A tryptophan in a surface loop is the most distinctive residue of this site, on a cyclic-phosphate processing Receiver domain-containing protein from the Parcubacteria group. Around it lie charged loops, a short strand and a helix bearing glutamates. The binder is a nanobody of 121 residues. Every structure and outcome here is computed, not measured, with the effect of each change inferred from the predicted interface.

The target sequence: MKIFLDDQAWGDVREARVPRGWRVAVNFAEFKALIEESYETGDKVEAISFDNDLGEGSGELIEGVEIMKWLSERYPEIFRPEVEITVHSENVEAKRNMLGKIKFWQERVDELIAAKDRPDPWNELKVK

The starting nanobody: QVQLQESGGGVVGPGGSLRLACAFSGRIYAGLILAWFRQTPGEERDFVAAIRLLSGLTSYGDFVEGRFTITRDNAKNTVNLQMNFLKPEDTADYYCAADTGGYPGDDYEYWGQGTQVTVSS

Here is the predicted structure of the unmutated complex.
């Protein structure tokens, strides 16, 4: 599964910026649903590209960096080296901040996994 | 597997209105998009409208110009296309489609059989 988080990256074919074969999440609710589907079906996350500026069109007032933080806390294993995590935000400051957080979590991924409560098999879908 | 069934096509005079429905069933994927396309014989499919089931966000083809409205009814598992101010050039086969990926145009994974809309005097 390859995920593109962006509230503007869908609709008319002429405006497509999403690579072929990627899934689009326009807000946190859709992003969370895609992650949960990945774990439910075994379609492992291979790549995620983040935007930070999720506008009013998303229906939620949450920035991409907050979604990324939620991901690092709940599913830190996604920050393993085999997963490609990128940022396509046009906001230069937000992009720099997000890339710094990605690098920090990737360098500490084993520590983050060890610090996470280990779900037993029957509870692994009870993510808040 | 997503299953799609269109209804509501028919014949109407210029300036008239029609309401198309797309009943969907089967597995509901995260980020599922339902769309309407139209096609006349010998031409490529034209994008009409799309709606994201979870978020409710919509997108329209340029030629729609506010005349059509796509809505969802989660209780009935249907997506509807309200078409107003119909013109002879709106005559086409209208297809419901579903996709789980991001955007690339008419490359939708699941398609219905189509319903004919004819606008004639």
């Amino acid at each position: 599964m390859k995920i593109f988080l962006d509230d503007q990256a869908w609709g008319d074919v002429r405006e497509a910026r999403v690579p072929r074969g990627w899934r689009v999440a326009v807000n946190f609710a859709e992003f969370k649903a895609l992650i949960e589907e990945s774990y439910e079906t075994g379609d492992k996350v291979e790549a995620i590209s983040f935007d930070n500026d999720l506008g009013e069109g998303s229906g939620e007032l949450i920035e991409g960096v907050e979604i990324m933080k939620w991901l690092s806390e709940r599913y830190p294993e996604i920050f393993r080296p085999e997963v490609e995590i990128t940022v396509h935000s046009e906001n230069v400051e937000a992009k720099r901040n997000m890339l710094g957080k990605i690098k920090f979590w990737q360098e500490r991924v084993d520590e983050l996994i060890a610090a996470k409560d280990r779900p037993d098999p029957w509870n692994e879908l009870k993510v808040k | 597997q997503v299953q799609l069934q269109e209804s509501g096509g028919g014949v109407v005079g210029p300036g008239g209105s029609l309401r198309l429905a797309c009943a969907f069933s089967g597995r509901i994927y995260a980020g599922l998009i339902l769309a309407w396309f139209r096609q006349t014989p010998g031409e490529e499919r034209d994008f009409v409208a799309a709606i994201r089931l979870l978020s409710g966000l919509t997108s329209y083809g340029d030629f729609v110009e506010g005349r059509f409205t796509i809505t969802r009814d989660n209780a009935k598992n249907t997506v509807n296309l309200q078409m107003n101010f119909l013109k002879p050039e709106d005559t086409a086969d209208y297809y419901c489609a579903a996709d789980t990926g991001g955007y690339p145009g008419d490359d939708y994974e699941y398609w219905g059989q189509g319903t004919q809309v004819t606008v004639s005097s």

Residues are numbered sequentially along each chain, not by an antibody scheme. At the start, the binder's CDR1 meets target R23 and the helix, CDR2 covers target W10 and E30, and CDR3 lies against the loops. Each design swaps binder residues in the parent, the best sequence up to that point.

## Design 1: G102K, Y103R

For the G102K and Y103R variant, predicted affinity falls relative to the parent. In CDR3, Y103 lies against the target loop around W10 and hydrogen-bonds to the backbone of V13, whereas R103 finds no lasting partner. K102 only grazes target R23, a like charge, and binder D107 loses its salt bridge to target R20. The new positive charges may unsettle the loop.

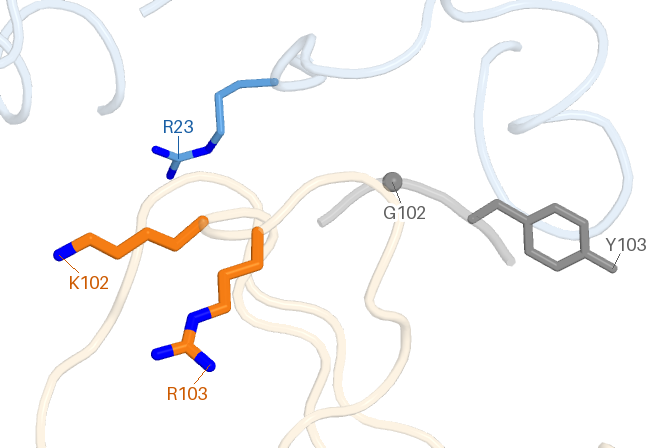
G102K and Y103R near target R23, with the old binder overlaid on the new pose; close-ups show old side chains gray, new ones orange and target residues blue. The close-ups each come from a single predicted structure, whose polar contacts are dashed; some don't hold up in repeat predictions, and the text doesn't count them.

## Design 2: S55T, D106Y

With S55T and D106Y, the binder's modelled hold is stronger. In CDR2, T55 rests against target E30, to which serine made a hydrogen bond. In CDR3, D106 has no stable partner, but Y106 hydrogen-bonds to target D12 and contacts V13 and R14. Removing an acid near D12 plausibly helps, and binder G101 also gains a backbone hydrogen bond with target V24. Both swaps pass into the new parent.

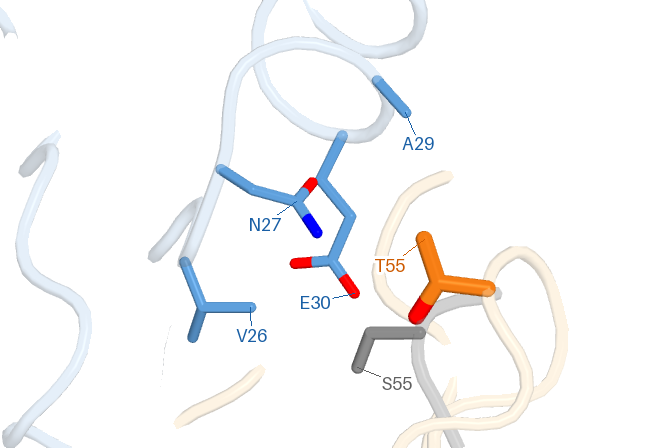
S55T beside target V26, N27, A29 and E30.

## Design 3: T55H, Y103R

Predicted binding, given T55H and Y103R, drops sharply. No reliable pose emerges, so only the old contacts can be read. Histidine may be too bulky for threonine's place against target E30, while arginine removes a ring lying on the largely nonpolar A9, W10, A16, V18 and V24 of the target.

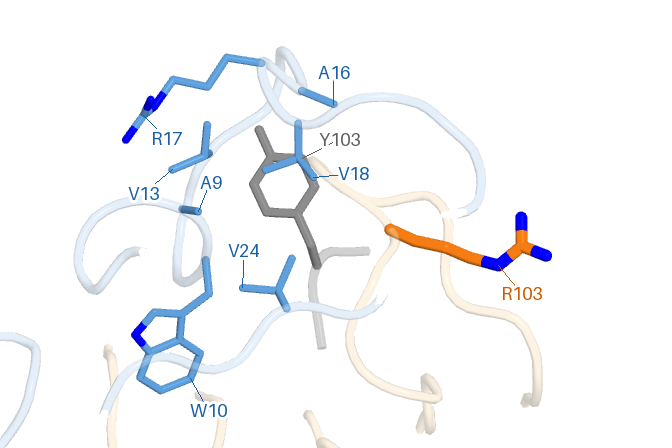
Y103R on the parent's pose, with target W10, V18 and V24.

## Design 4: S59F, G105D

Against the parent, S59F and G105D are predicted to leave a far poorer binder. The complex cannot be placed with confidence. S59 of CDR2 already touches target W10, so phenylalanine may crowd it. G105 of CDR3 skims target V13, and aspartate would bring negative charge toward D12 while restricting the backbone.

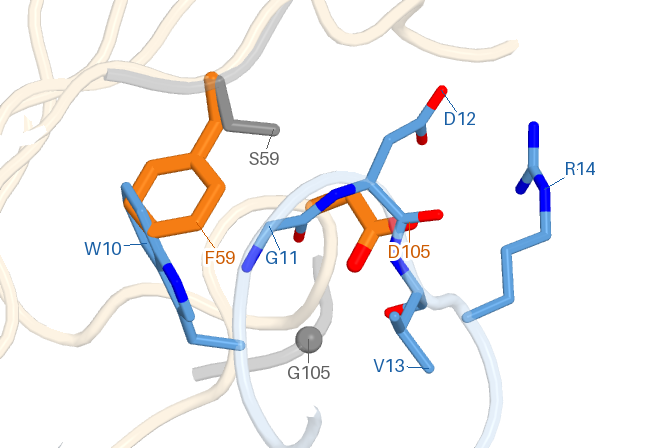
S59F and G105D on the parent's pose, along target W10 to R14.

## Design 5: T55L, T58P, G101A

For the T55L, T58P and G101A variant, computed affinity falls steeply. The pose is uncertain, and any of the swaps could be responsible. Leucine puts a larger, nonpolar group against target E30. Proline removes a backbone NH near target W10, and alanine alters the residue whose backbone pairs with target V24.

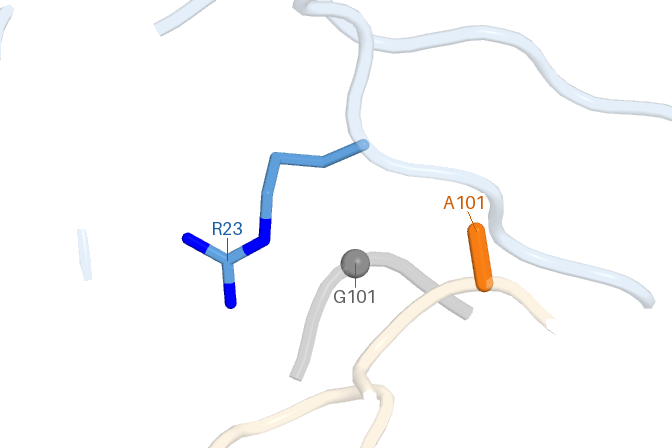
G101A on the parent's pose, near target R23.

## Design 6: G31S, L57I, Y103R

In the G31S, L57I and Y103R variant, the predicted grip is stronger. G31 of CDR1 only brushes target E30, whereas S31 hydrogen-bonds to target R23. Residue 57 moves from target S58 onto W10, where branched isoleucine suits the flat ring. R103 trades tyrosine's packing for light contact around target V18 to V24.

Y103R also appears in two weaker designs, so its companions evidently matter. All three swaps are carried forward.

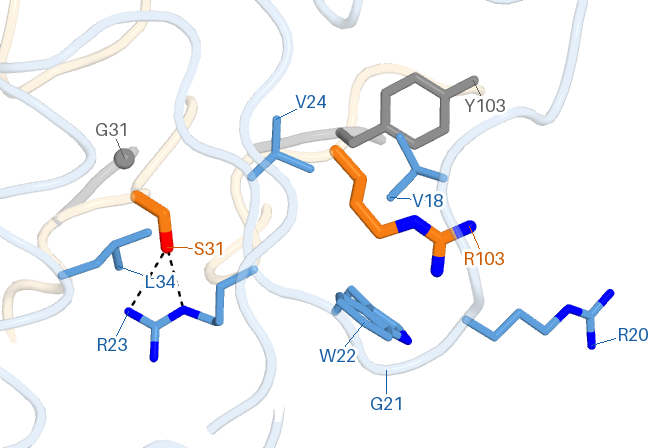
G31S and Y103R with target V18, R20, R23 and V24.

## Design 7: T58E, R103K

Modelled binding, given T58E and R103K, drops. Residue 58 stays at the edge of target W10 as either threonine or glutamate. K103 settles on target V18 in place of arginine's broad, light contact. Burying charge or losing arginine's reach could cost something, but the contacts offer no clear cause.

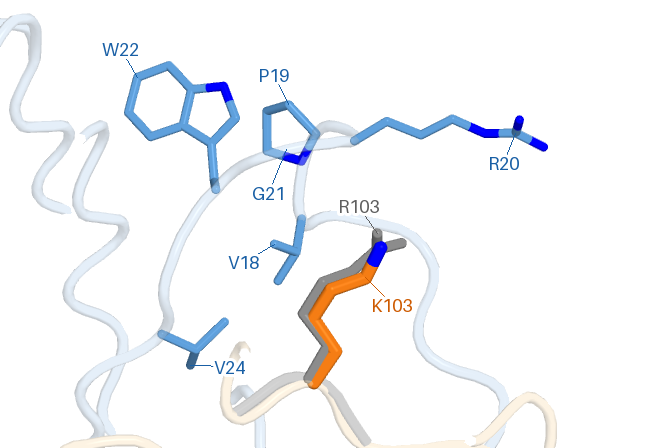
R103K beside target V18, P19, R20 and W22.

## Design 8: L54R, I57D

L54R and I57D are predicted to make a much poorer binder than the parent. No dependable pose remains. In the parent, L54 leans on target E30 and I57 on W10. Arginine might seem a match for E30, but binder R52 already pairs with it, and aspartate is a poor substitute for hydrocarbon against a tryptophan.

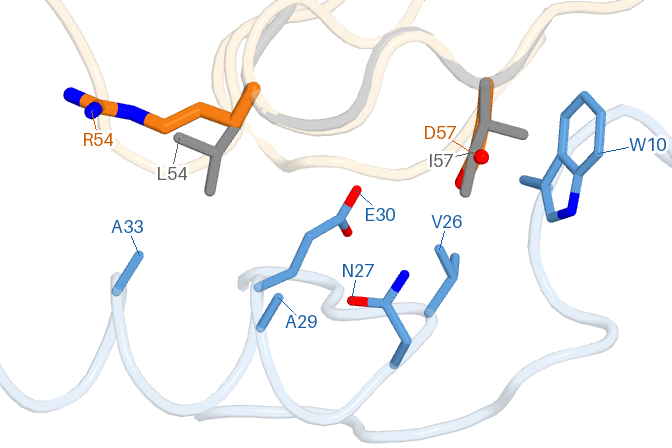
L54R and I57D on the parent's pose, with target W10 and E30.

## Design 9: S31R, Y106F

For the S31R and Y106F variant, expected affinity falls a long way. The binding pose is unresolved. S31 hydrogen-bonds to target R23, so arginine would set a large like charge against that partner. Y106 only skims target V13 in this parent, which makes the loss of its hydroxyl the less likely cause.

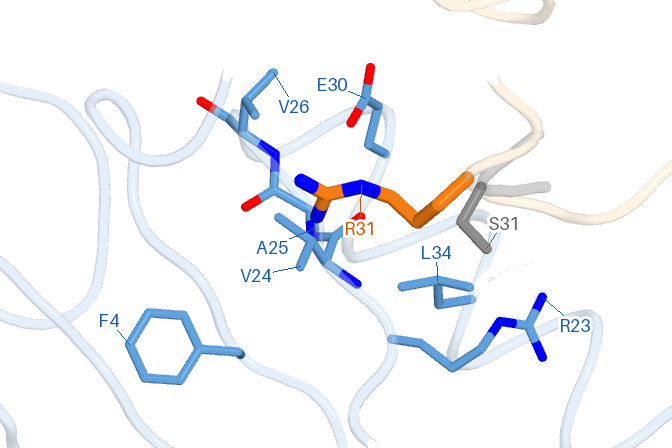
S31R on the parent's pose, with target R23, E30 and L34.

## Design 10: R52Y, P104L

With R52Y and P104L, the computed hold is much weaker. No trustworthy complex forms. R52 of CDR2 lies against target W10 and V26, hydrogen-bonds to the V24 backbone and makes a salt bridge with E30, a combination tyrosine cannot supply. Leucine also removes the rigid proline that sits on target A9 and W10.

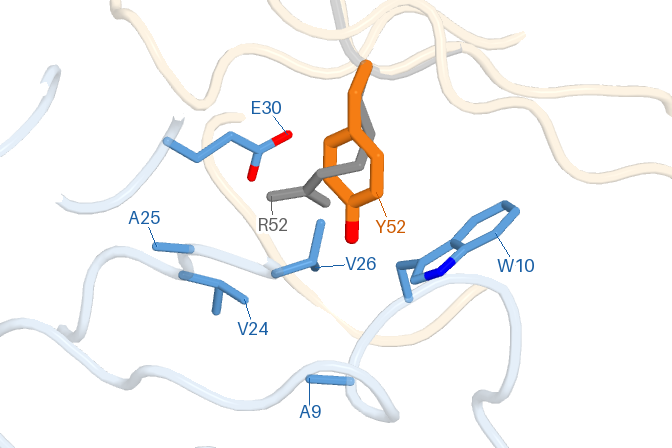
R52Y on the parent's pose, with target W10, V24, V26 and E30.

## Design 11: T55K, T58L

Predicted binding, given T55K and T58L, drops heavily. Again the pose is unreliable. T55 now both touches and hydrogen-bonds to target E30, while T58 lies at the fringe of target W10. Lysine offers E30 a complementary charge, yet fares like histidine and leucine before it. This suggests that position 55 needs a small residue, although each of those swaps has companions.

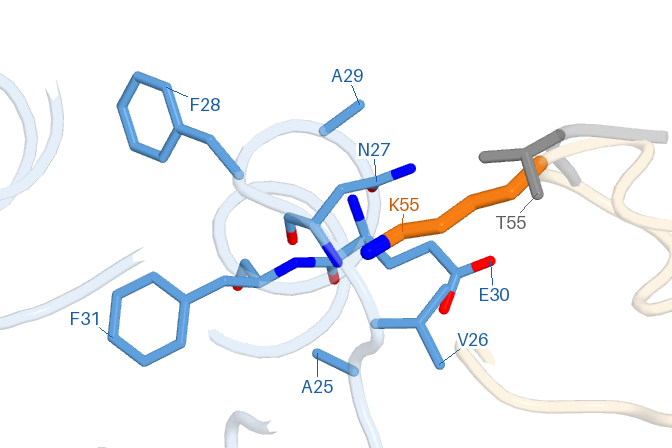
T55K on the parent's pose, near target N27, A29 and E30.

## Design 12: R103W, P104R

Against the parent, R103W and P104R are predicted to give a poorer binder. Locally the swaps look productive: W103 rests on target R20, and R104 contacts V18 and hydrogen-bonds to the A9 backbone. In CDR1, however, R27 loses its salt bridge to target E37, and A30 leaves target A33 and L34. A bulkier CDR3 may tilt the binder off the helix.

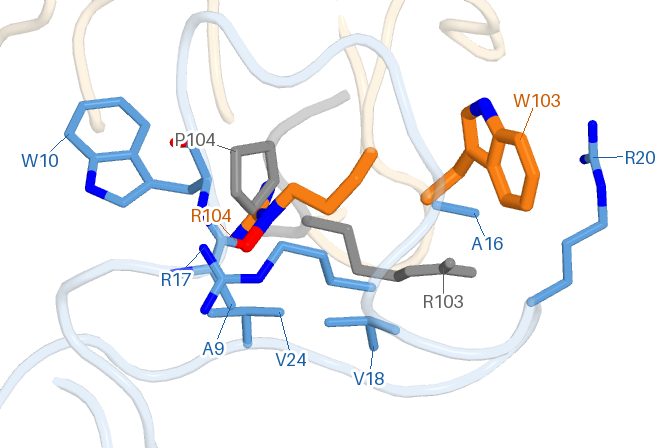
R103W and P104R with target A9, V18 and R20, the old binder overlaid on the new pose.

## Design 13: I33V, G101T

For the I33V and G101T variant, predicted affinity rises. I33 of CDR1 has no consistent contact, but the shorter V33 reaches target W10, suggesting a closer fit. T101 keeps the backbone pairing with target V24 and adds packing against R23, so glycine is not required here. Binder R103 also gains a hydrogen bond to the target V18 backbone. This design becomes the parent.

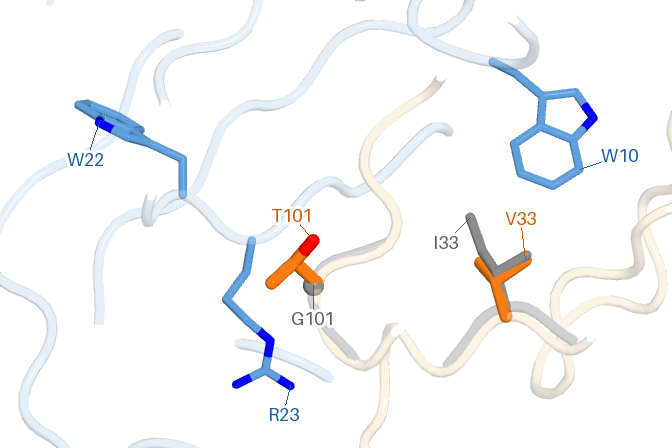
I33V and G101T with target W10, W22 and R23.

## Design 14: Y29P, G105P

In the Y29P and G105P variant, the modelled hold is far weaker. G105 shares a backbone hydrogen bond with target G11, which disappears with proline, a rigid residue lacking an NH. P29 grazes target R23 and E37 as tyrosine does, but nearby binder R27 loses its salt bridge to E37. The prolines probably distort their loops.

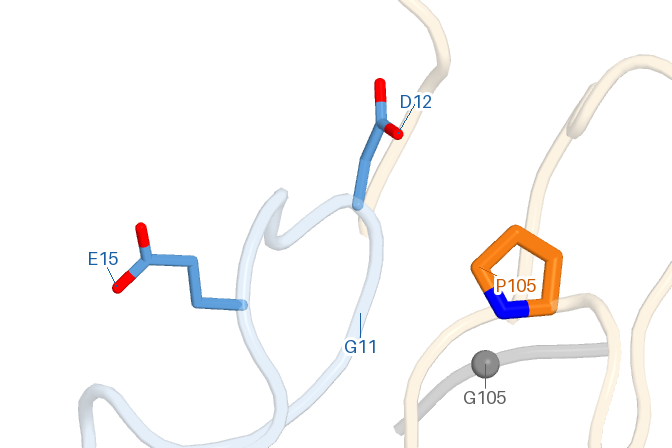
G105P beside target G11, D12 and E15.

## Design 15: R27N, Y106G

Computed binding, given R27N and Y106G, stays about level. N27 gives up the salt bridge to target E37 but also escapes the like charge of target R23. G106 loses tyrosine's packing and hydrogen bond at target D12. These contacts may be dispensable, or the effects may cancel. The parent is retained.

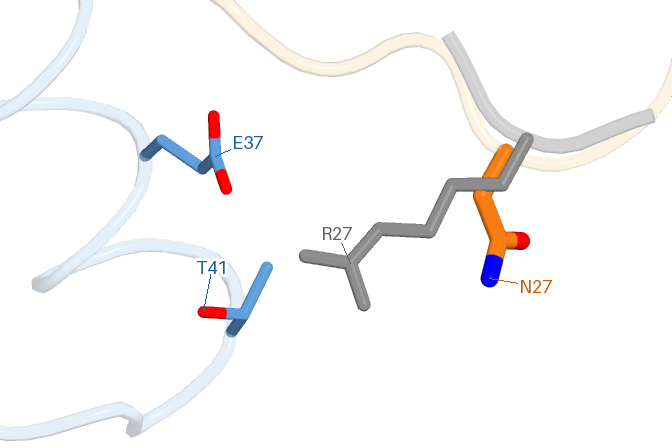
R27N near target E37 and T41.

## Design 16: R103W, D107N

R103W and D107N are predicted to leave a weaker binder than the parent. W103 contacts target A9, R14, V18 and V24, but lacks arginine's hydrogen bonds to the E15 and V18 backbone. Neutral N107 loses the salt bridge to target R20. Nonpolar packing apparently does not repay these polar losses.

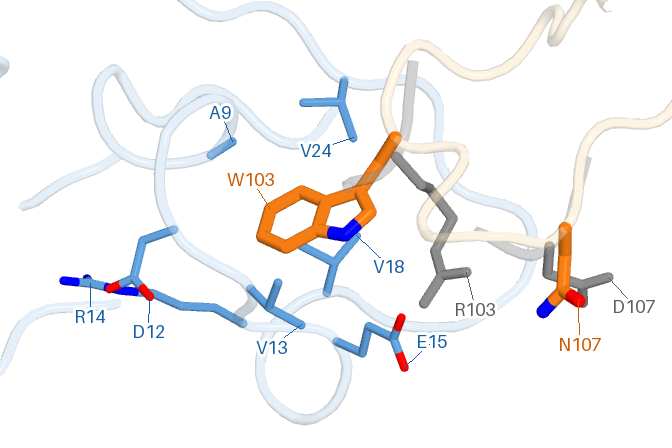
R103W and D107N with target A9, R14, E15 and V18.

## Design 17: I57L, Y106S

For the I57L and Y106S variant, expected affinity falls. L57 still touches target W10, while S106 loses tyrosine's contact with target D12. Because glycine at 106 is tolerated in design 15, isoleucine's shape may be what matters, though neither swap is tested alone.

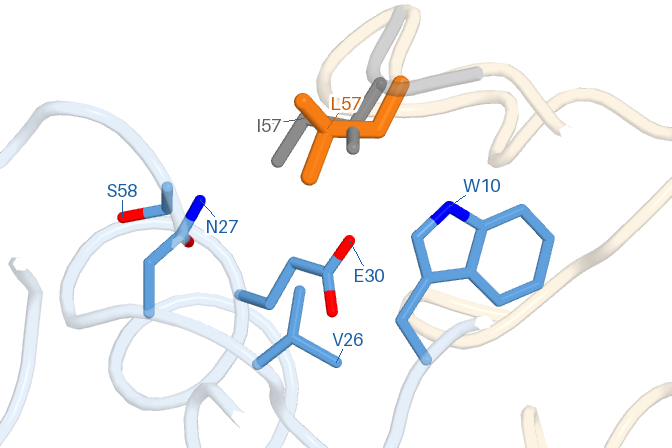
I57L beside target W10, V26 and S58.

## Design 18: S31R, R52E

With S31R and R52E, the predicted hold is much weaker. No convincing pose is found. Each swap would replace a favorable pairing with like charges: arginine at 31 faces target R23, and glutamate at 52 faces target E30.

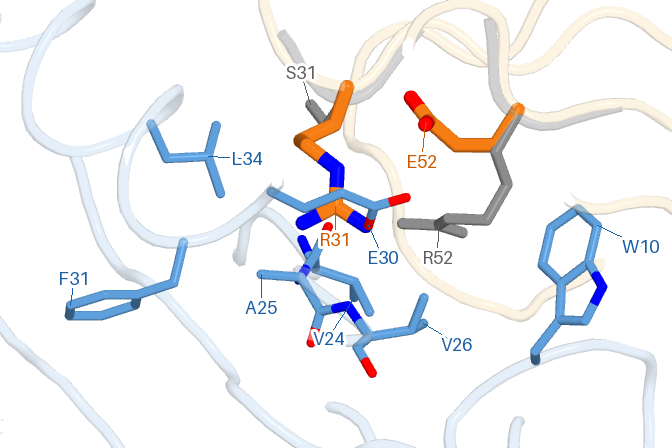
S31R and R52E on the parent's pose, with target W10, V24 and E30.

## What the target wants

Design 13 is the best overall, with a confidently modelled interface and far better predicted binding than the start. It carries G31S, I33V, S55T, L57I, G101T, Y103R and D106Y.

The final sequence: QVQLQESGGGVVGPGGSLRLACAFSGRIYASLVLAWFRQTPGEERDFVAAIRLLTGITSYGDFVEGRFTITRDNAKNTVNLQMNFLKPEDTADYYCAADTTGRPGYDYEYWGQGTQVTVSS

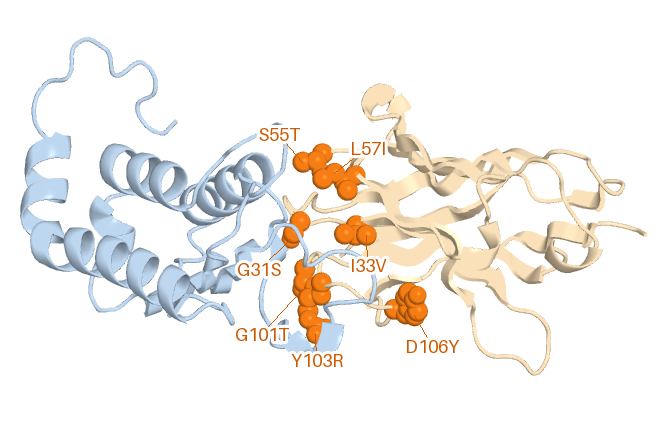
The final complex, with the target pale blue, the binder pale orange and side chains that differ from the start as orange spheres.

Swaps always come in groups, so individual preferences remain inferences. The predictions favor compact side chains around target W10, namely binder V33, A50, I57 and S59. For target E30 they favor arginine at 52, flanked by leucine at 54 and a small hydroxyl residue at 55. Target R23 is best met by the small, neutral S31 and T101, the latter also pairing its backbone with V24.

Along the target loops, the favored CDR3 has arginine at 103 to reach backbone oxygens, proline at 104 for packing, glycine at 105 against G11 and aspartate at 107 opposite R20. The contacts of binder R27 and Y106 appear less essential. The predictions disfavor bulk at 31, 55 and 59, acid at 57, replacing R52, new prolines in the binding loops, and like charges facing target R23 or E30.